The target is a stress-response A/B barrel domain-containing protein from Chytriomycetaceae.

Target sequence: MVLIHTVAFTQLETATEAQIDAASAALSALAQSIESVEKVYFGRTFTTQRAKGYTHQLVVHLRGKDDLDVYAKHPEHVSVIQNHMVRIFDTANALAMDFEC

Starting nanobody, numbered sequentially rather than by an antibody scheme: QVQLAETGGGLVQPGGARTLSCAASESGAVIANMGWYRQAPGKPRELVAEISYVGRTKYGDSLKGRFTISRDNAANTVNLQMNNLAPEDTALYYCNAKLVSDTGNGPYWGQGTQVTVSS

Every structure and binding outcome described here is computed, not measured.

## Design 1: Y53→P

The binder's Y53, in CDR2, rests against Q82 and V86 of the target. Is Y53→P harmful or helpful to the complex?

Prediction: Harmful.

The binder can no longer be placed reliably, so there are no new contacts to read. Proline removes the aromatic ring and restricts the backbone, and either could matter. The starting sequence remains the parent, the best design so far, on which the next is built.

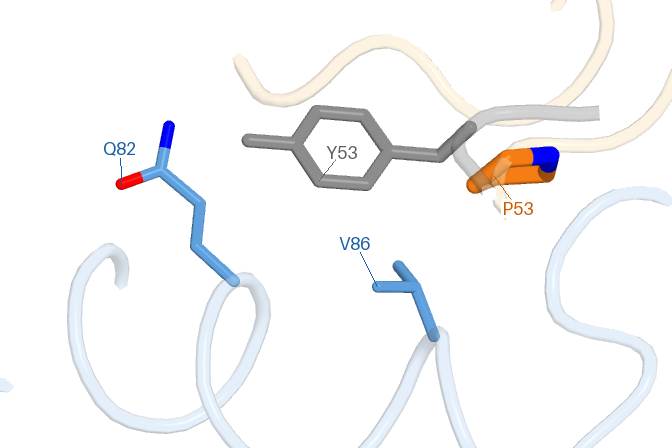
Y53→P beside target Q82 and V86, with the old side chain gray, the new one orange and target residues blue. In every panel, a dashed line is a polar contact in that particular model; the text counts only contacts that most of the models share.

## Design 2: S52→M, Y53→F, G106→E

Binder Y53 touches target Q82 and V86, while S52 and G106 have no steady partner. With S52→M, Y53→F and G106→E, is binding tightened or loosened?

Prediction: Tightened, by the look of it.

M52 reaches target L12 and D90, F53 lies against V86 and R87, and E106 finds no lasting contact. Added nonpolar contact from CDR2 is a plausible reason, though the mutations cannot be credited separately. All three are carried forward.

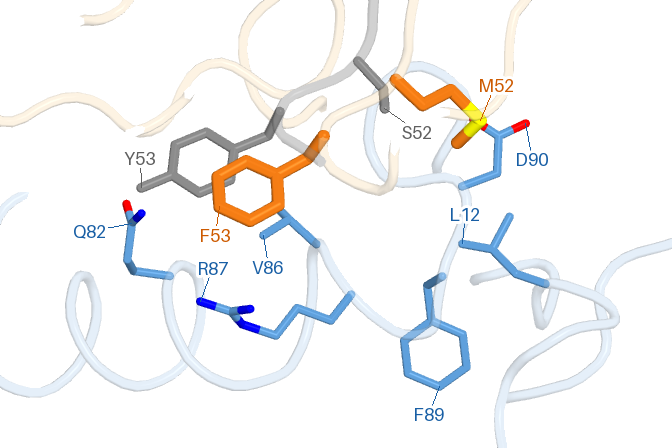
S52→M and Y53→F with target L12, Q82, V86, R87 and D90.

## Design 3: T103→V, N105→V

Neither T103 nor N105, in the binder's CDR3, holds a steady contact with the target. What happens to binding when the binder carries T103→V and N105→V?

Prediction: Binding probably improves.

V103 meets the target's helical L68 and A72, and V105 meets A92. Binder D102 gains hydrogen bonds to target Y71 and H77, and binder V100 reaches A92. In CDR1, A32 lets go of target T91 and A92, and N33 of A92. Together, the valines seem to seat CDR3 more closely, and both enter the parent.

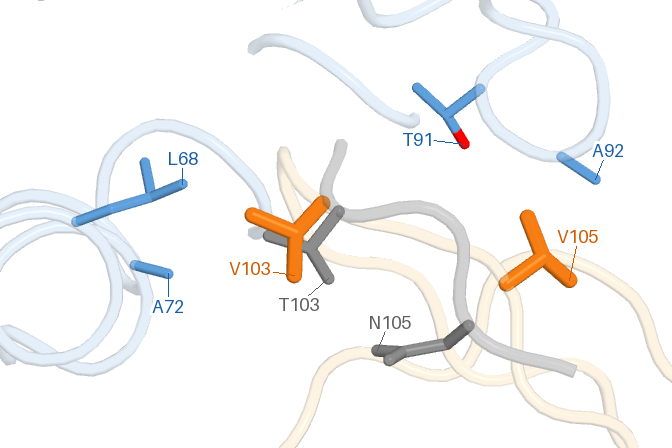
T103→V and N105→V with target L68, A72, T91 and A92.

## Design 4: G104→R

The binder's G104 sits between those valines without a regular target contact. So if I introduce G104→R, does binding go down?

Prediction: No, it goes up.

R104 forms a salt bridge with target D69. A long, positively charged side chain can reach a carboxylate that glycine cannot, which likely explains the gain. R104 is kept.

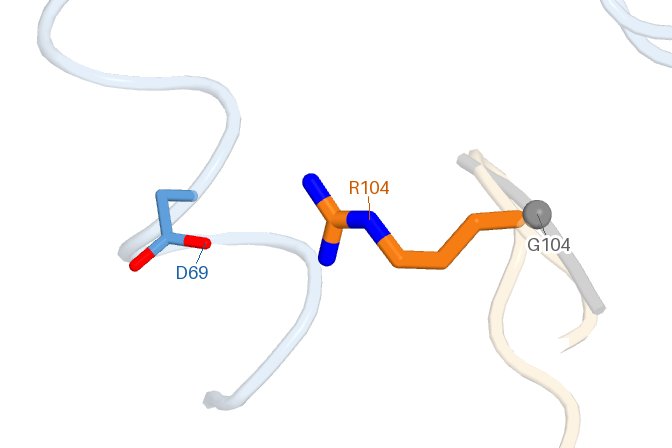
G104→R with target D69.

## Design 5: N33→K

In the binder's CDR1, N33 only grazes target A92. What is the verdict on N33→K?

Prediction: Strongly detrimental.

K33 makes fuller contact with A92, so the contacts alone do not explain the loss. One possibility is the cost of bringing a charge against a nonpolar side chain. The parent keeps N33.

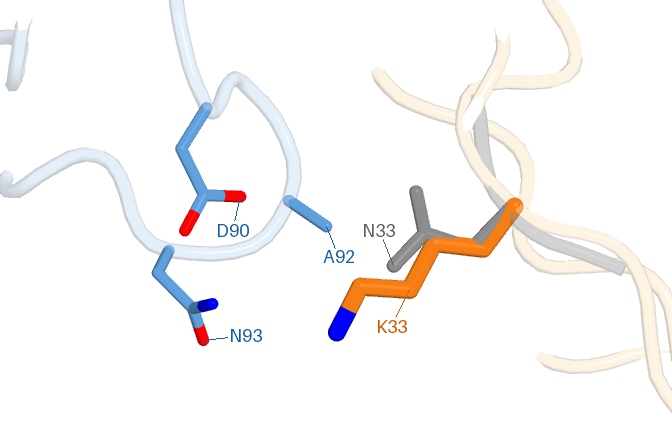
N33→K near target D90, A92 and N93.

## Design 6: F53→L, S101→T, D102→S

Binder F53 lies against target V86 and R87, and S101 brushes A72 and I81. Binder D102 hydrogen bonds to target H5, Y71 and H77 and touches V7. In which direction do F53→L, S101→T and D102→S push binding?

Prediction: Downward.

L53 retains only R87, T101 stays as peripheral as serine, and S102 keeps only the hydrogen bond to H5. Thinner contact at 53, at 102 or at both could be responsible. The parent is unchanged.

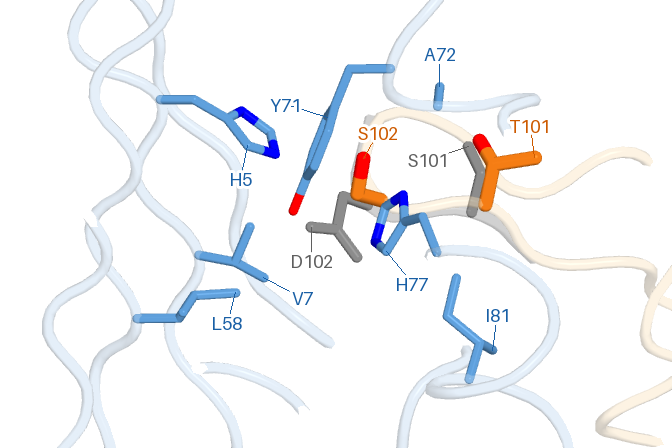
D102→S and S101→T with target H5, V7, Y71, A72, H77 and I81.

## Design 7: D102→K

The parent still has D102 hydrogen bonded to target H5, Y71 and H77. Does D102→K help or harm the complex?

Prediction: It harms it severely.

K102 gives up those bonds for a salt bridge with target D69, while binder R104 loses its own bridge to that residue. Target A92 trades contact with binder V100 for A32. The lysine appears to abandon its site and compete for the arginine's partner. D102 stays.

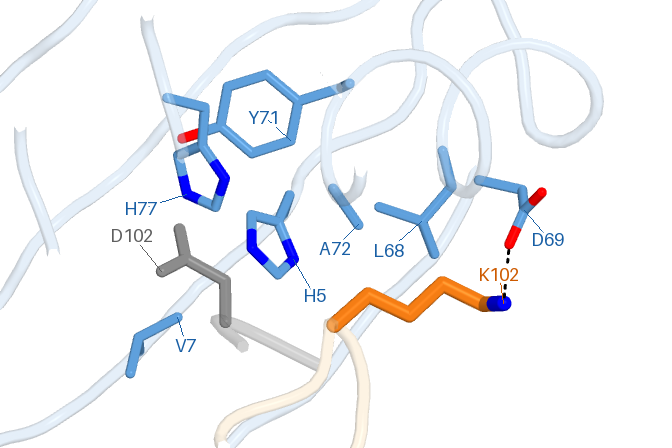
D102→K with target H5, D69, Y71 and H77.

## Design 8: D102→V, V105→P

Binder D102 bonds to target H5, Y71 and H77, while V105 now only skims A92. With D102→V and V105→P, is binding tightened or loosened?

Prediction: Loosened a great deal, by the look of it.

V102 touches target H5 and L68 without the hydrogen bonds, and P105 has no stable contact. Binder V100 loses target A92, while A32 returns to T91 and A92, and N33 to A92. This suggests that CDR3 slips, whether through the short, branched valine or the rigid proline. Neither is kept.

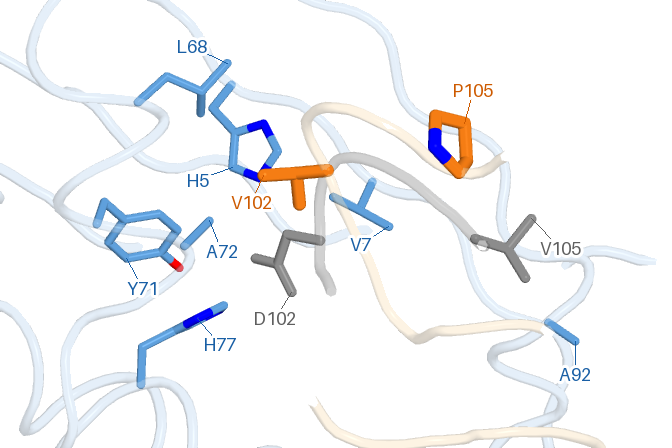
D102→V and V105→P with target H5, L68, Y71, H77 and A92.

## Design 9: G28→N

The binder's G28, in CDR1, makes only glancing contact with target V78. What happens to binding with G28→N?

Prediction: Binding probably stays level.

N28 is just as marginal against V78. The position seems to lie at the rim, where a small polar side chain can remain in water. The parent retains G28.

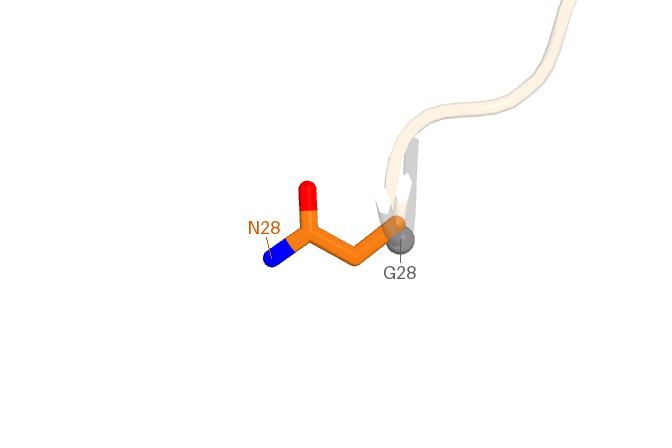
G28→N, with no target residue close enough to be drawn.

## Design 10: V30→M, M52→Y, S101→W

Binder V30 sits against target I81 and Q82, M52 against L12 and D90, and S101 lightly against A72 and I81. If I introduce V30→M, M52→Y and S101→W, does binding go down?

Prediction: Yes, it drops sharply.

M30 adds target V86, Y52 adds a hydrogen bond to D90, and W101 meets K73. However, binder D102 loses its contact with target V7 and its bond to Y71. The added bulk may lever CDR3 out of place, though no single mutation can be blamed. The parent stands.

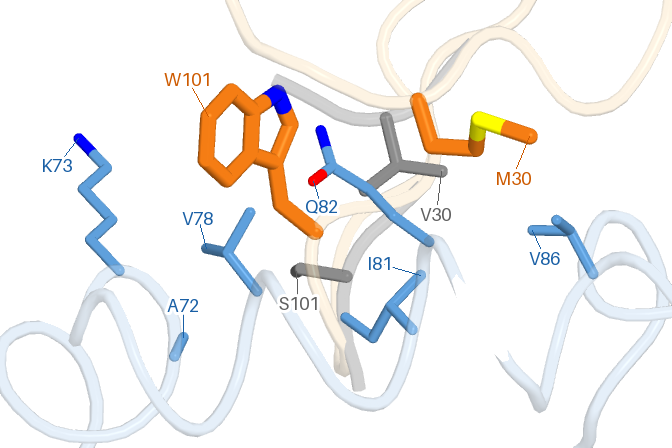
V30→M and S101→W with target A72, K73, I81, Q82 and V86.

## Design 11: D102→L

Binder D102 lies against target V7 and hydrogen bonds to H5, Y71 and H77. What is the verdict on D102→L?

Prediction: Beneficial.

L102 hydrogen bonds to H5 and H77 through its backbone, and its side chain nestles among target F9, L58, Y71, H77, I81 and M85. Binder V103 also gains contact with target Y71 and A72. This looks like a largely hydrophobic pocket between strands and helices, which leucine fills without burying a charge and for which valine may be too short. L102 joins the parent.

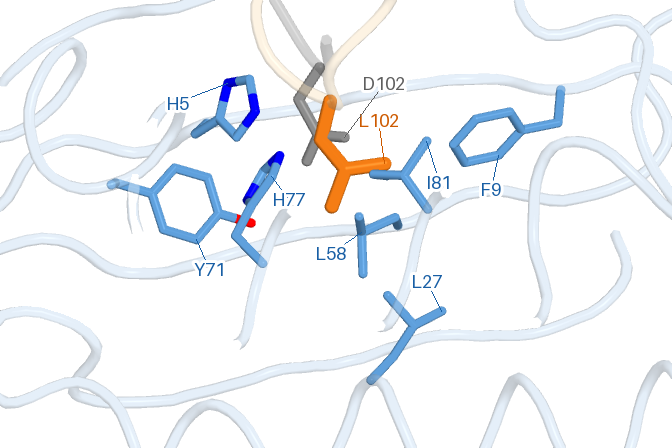
D102→L with target H5, F9, L58, Y71, H77 and I81.

## Design 12: N33→W, F53→L

Binder N33 is at the fringe of target A92, and F53 covers V86 and R87. Which way do N33→W and F53→L push binding?

Prediction: Steeply downward.

No dependable arrangement of the complex emerges. Tryptophan may crowd the target loop around A92, and leucine may replace the ring poorly, but there are no contacts to confirm either idea. Both mutations are dropped.

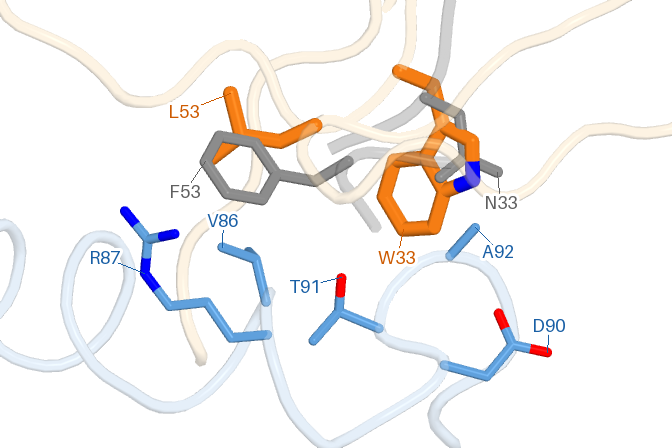
N33→W and F53→L with target V86, R87 and A92.

## Design 13: S101→M, R104→G, V105→L

Binder R104 pairs with target D69, while S101 grazes A72, H77 and I81, and V105 grazes A92. Are S101→M, R104→G and V105→L harmful or helpful to the complex?

Prediction: Very harmful.

The salt bridge disappears, and neither G104 nor L105 engages the target steadily. M101 presses against target H5 and H77, while binder L102 loses F9 and its backbone bond to H5. Binder V100 shifts from target A92 to I81, and A32 and N33 settle onto A92. Both the missing charge and intrusion on the leucine's site may contribute. The parent is retained.

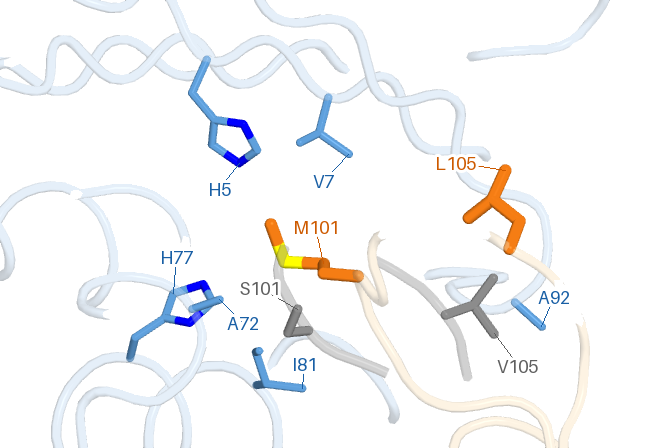
S101→M and V105→L with target H5, A72, H77, I81 and A92.

## Design 14: A32→V, F53→L, S101→A

Binder F53 rests on target V86 and R87. Binder A32 has faint contact with target V86 and T91, as S101 does with A72, H77 and I81. With A32→V, F53→L and S101→A, is binding tightened or loosened?

Prediction: Much loosened, it seems.

The binder's placement becomes uncertain, so contacts offer no explanation. F53→L recurs here from Designs 6 and 12, which casts suspicion on it, but it always comes with other mutations. None of these is adopted.

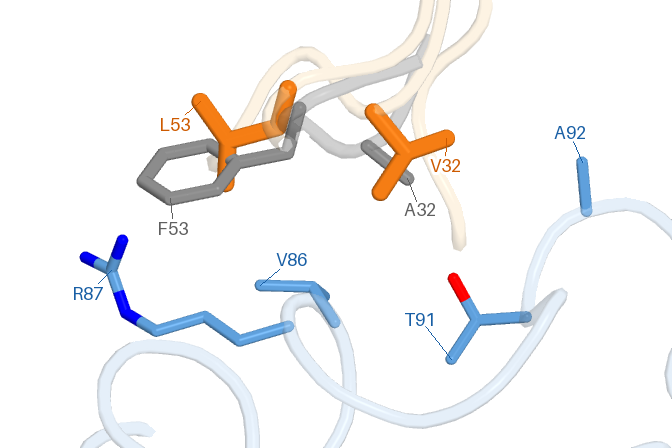
F53→L and A32→V with target V86, R87, T91 and A92.

## Design 15: G28→T

Binder G28 still lies just within reach of target V78. What happens to binding when the binder carries G28→T?

Prediction: Binding probably stays about the same.

T28 does no more than brush V78. Threonine thus behaves like asparagine, supporting the idea that this position adds little to the interface. G28 remains.

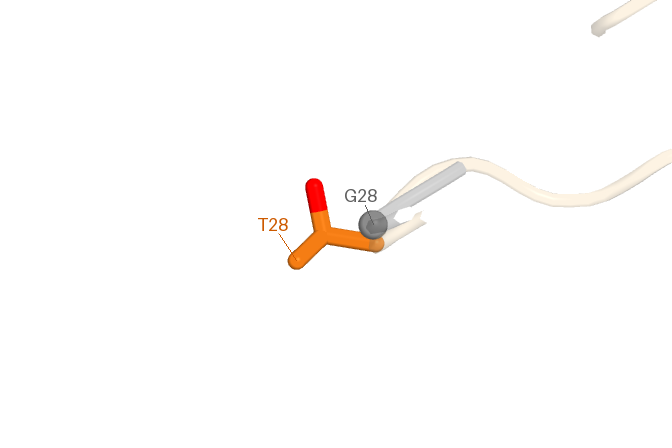
G28→T, with no target residue near enough to appear.

## Design 16: L102→H

Binder L102 occupies the pocket lined by target F9, L58, Y71, H77, I81 and M85. So if I introduce L102→H, does binding go down?

Prediction: Yes, it drops.

H102 touches much of the same lining, adds V7 and hydrogen bonds to H77. The backbone bond to H5 is gone, however, and both binder H102 and V103 lose target Y71. A flat, polar ring probably suits this pocket less well than leucine, which the parent keeps.

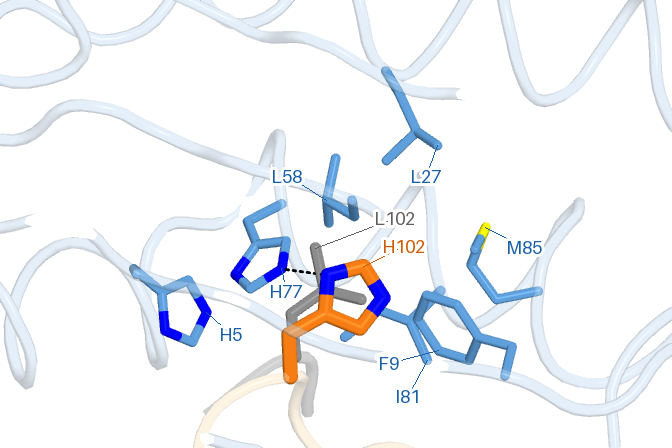
L102→H with target H5, F9, L58, H77, I81 and M85.

## Design 17: A32→L, F53→T

Binder A32 skims target V86 and T91, and F53 leans on V86 and R87. In which direction do A32→L and F53→T push binding?

Prediction: Far downward.

The modelled complex is too uncertain to show contacts. Leucine may be too large at 32, or threonine too small and polar at 53, and this pair cannot tell us which. The parent carries on unchanged.

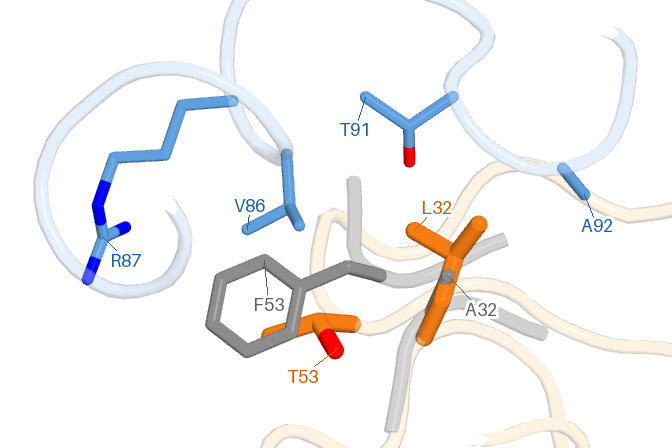
A32→L and F53→T with target V86, R87, T91 and A92.

## Design 18: L102→Y

Binder L102 reaches in to target F9, L58 and M85, with its backbone bonded to H5 and H77. What is the verdict on L102→Y?

Prediction: Highly detrimental.

Y102 loses the pocket contacts and lies against target L68 and A72 instead. Binder V103 loses target Y71, and V105 replaces V100 against A92. Tyrosine is probably too large for the pocket, so L102 stays.

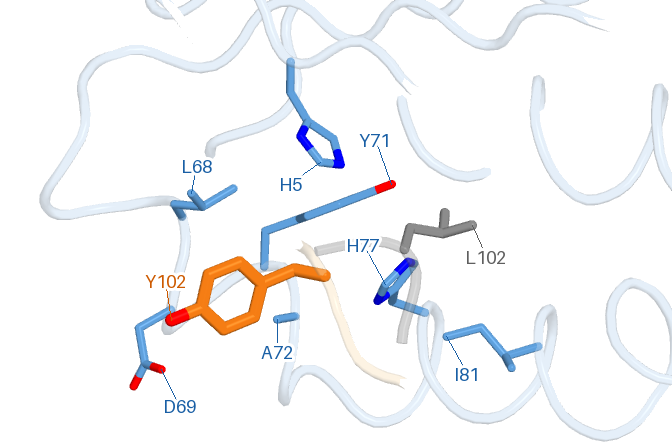
L102→Y with target H5, L68, Y71, A72 and H77.

## Design 19: G28→V, M52→T, V105→G

Binder M52 contacts target L12 and D90, while G28 and V105 lightly touch V78 and A92, respectively. Do G28→V, M52→T and V105→G harm or help the complex?

Prediction: They harm it greatly.

No trustworthy binding geometry is found, leaving the cause open. Threonine may lack methionine's reach, and moving glycines into or out of loops can alter their shape. None of the mutations is carried forward.

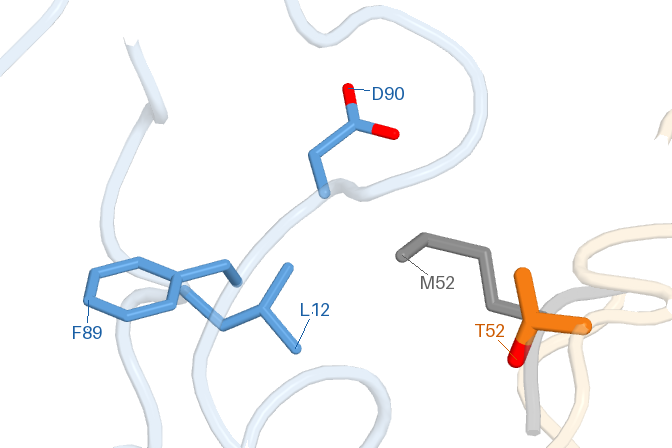
M52→T with target L12, F89 and D90.

## What this target wants

The best overall is Design 11, which carries S52→M, Y53→F, D102→L, T103→V, G104→R, N105→V and G106→E. It is predicted to bind far better than the starting nanobody, with a confidently modelled interface.

Final sequence: QVQLAETGGGLVQPGGARTLSCAASESGAVIANMGWYRQAPGKPRELVAEIMFVGRTKYGDSLKGRFTISRDNAANTVNLQMNNLAPEDTALYYCNAKLVSLVRVEPYWGQGTQVTVSS

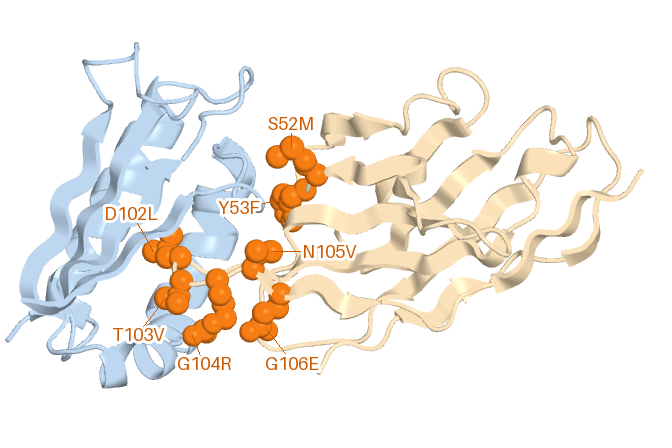
The whole final complex, with the target pale blue, the binder pale orange and side chains that differ from the start as orange spheres.

The predictions favor a mostly hydrophobic interface centered on CDR3. At binder position 102 they prefer leucine, which fits among target F9, L58, Y71, H77, I81 and M85 while its backbone bonds to H5 and H77. Beside it, they favor a small nonpolar residue at 103 against target L68, Y71 and A72, and arginine at 104 to pair with D69.

In CDR2, the favored combination is methionine at 52, against target L12 and D90, with phenylalanine at 53, against V86 and R87. Valines from the starting binder complete the surface: V30 on target I81, Q82 and V86, V54 on L12 and R87, and V100 on T91 and A92. Binder V105 and E106 have no separately demonstrated benefit, and position 28 accepts asparagine or threonine without predicted gain.

The predictions argue against replacing the binder's L102 with a charged or aromatic residue, and against proline at 53 or lysine at 33. Larger residues at 32 and 101, and nonaromatic ones generally at 53, also look unfavorable, though that evidence comes mostly from combined mutations. Extra contacts are not expected to help if they disturb how CDR3 sits in the pocket.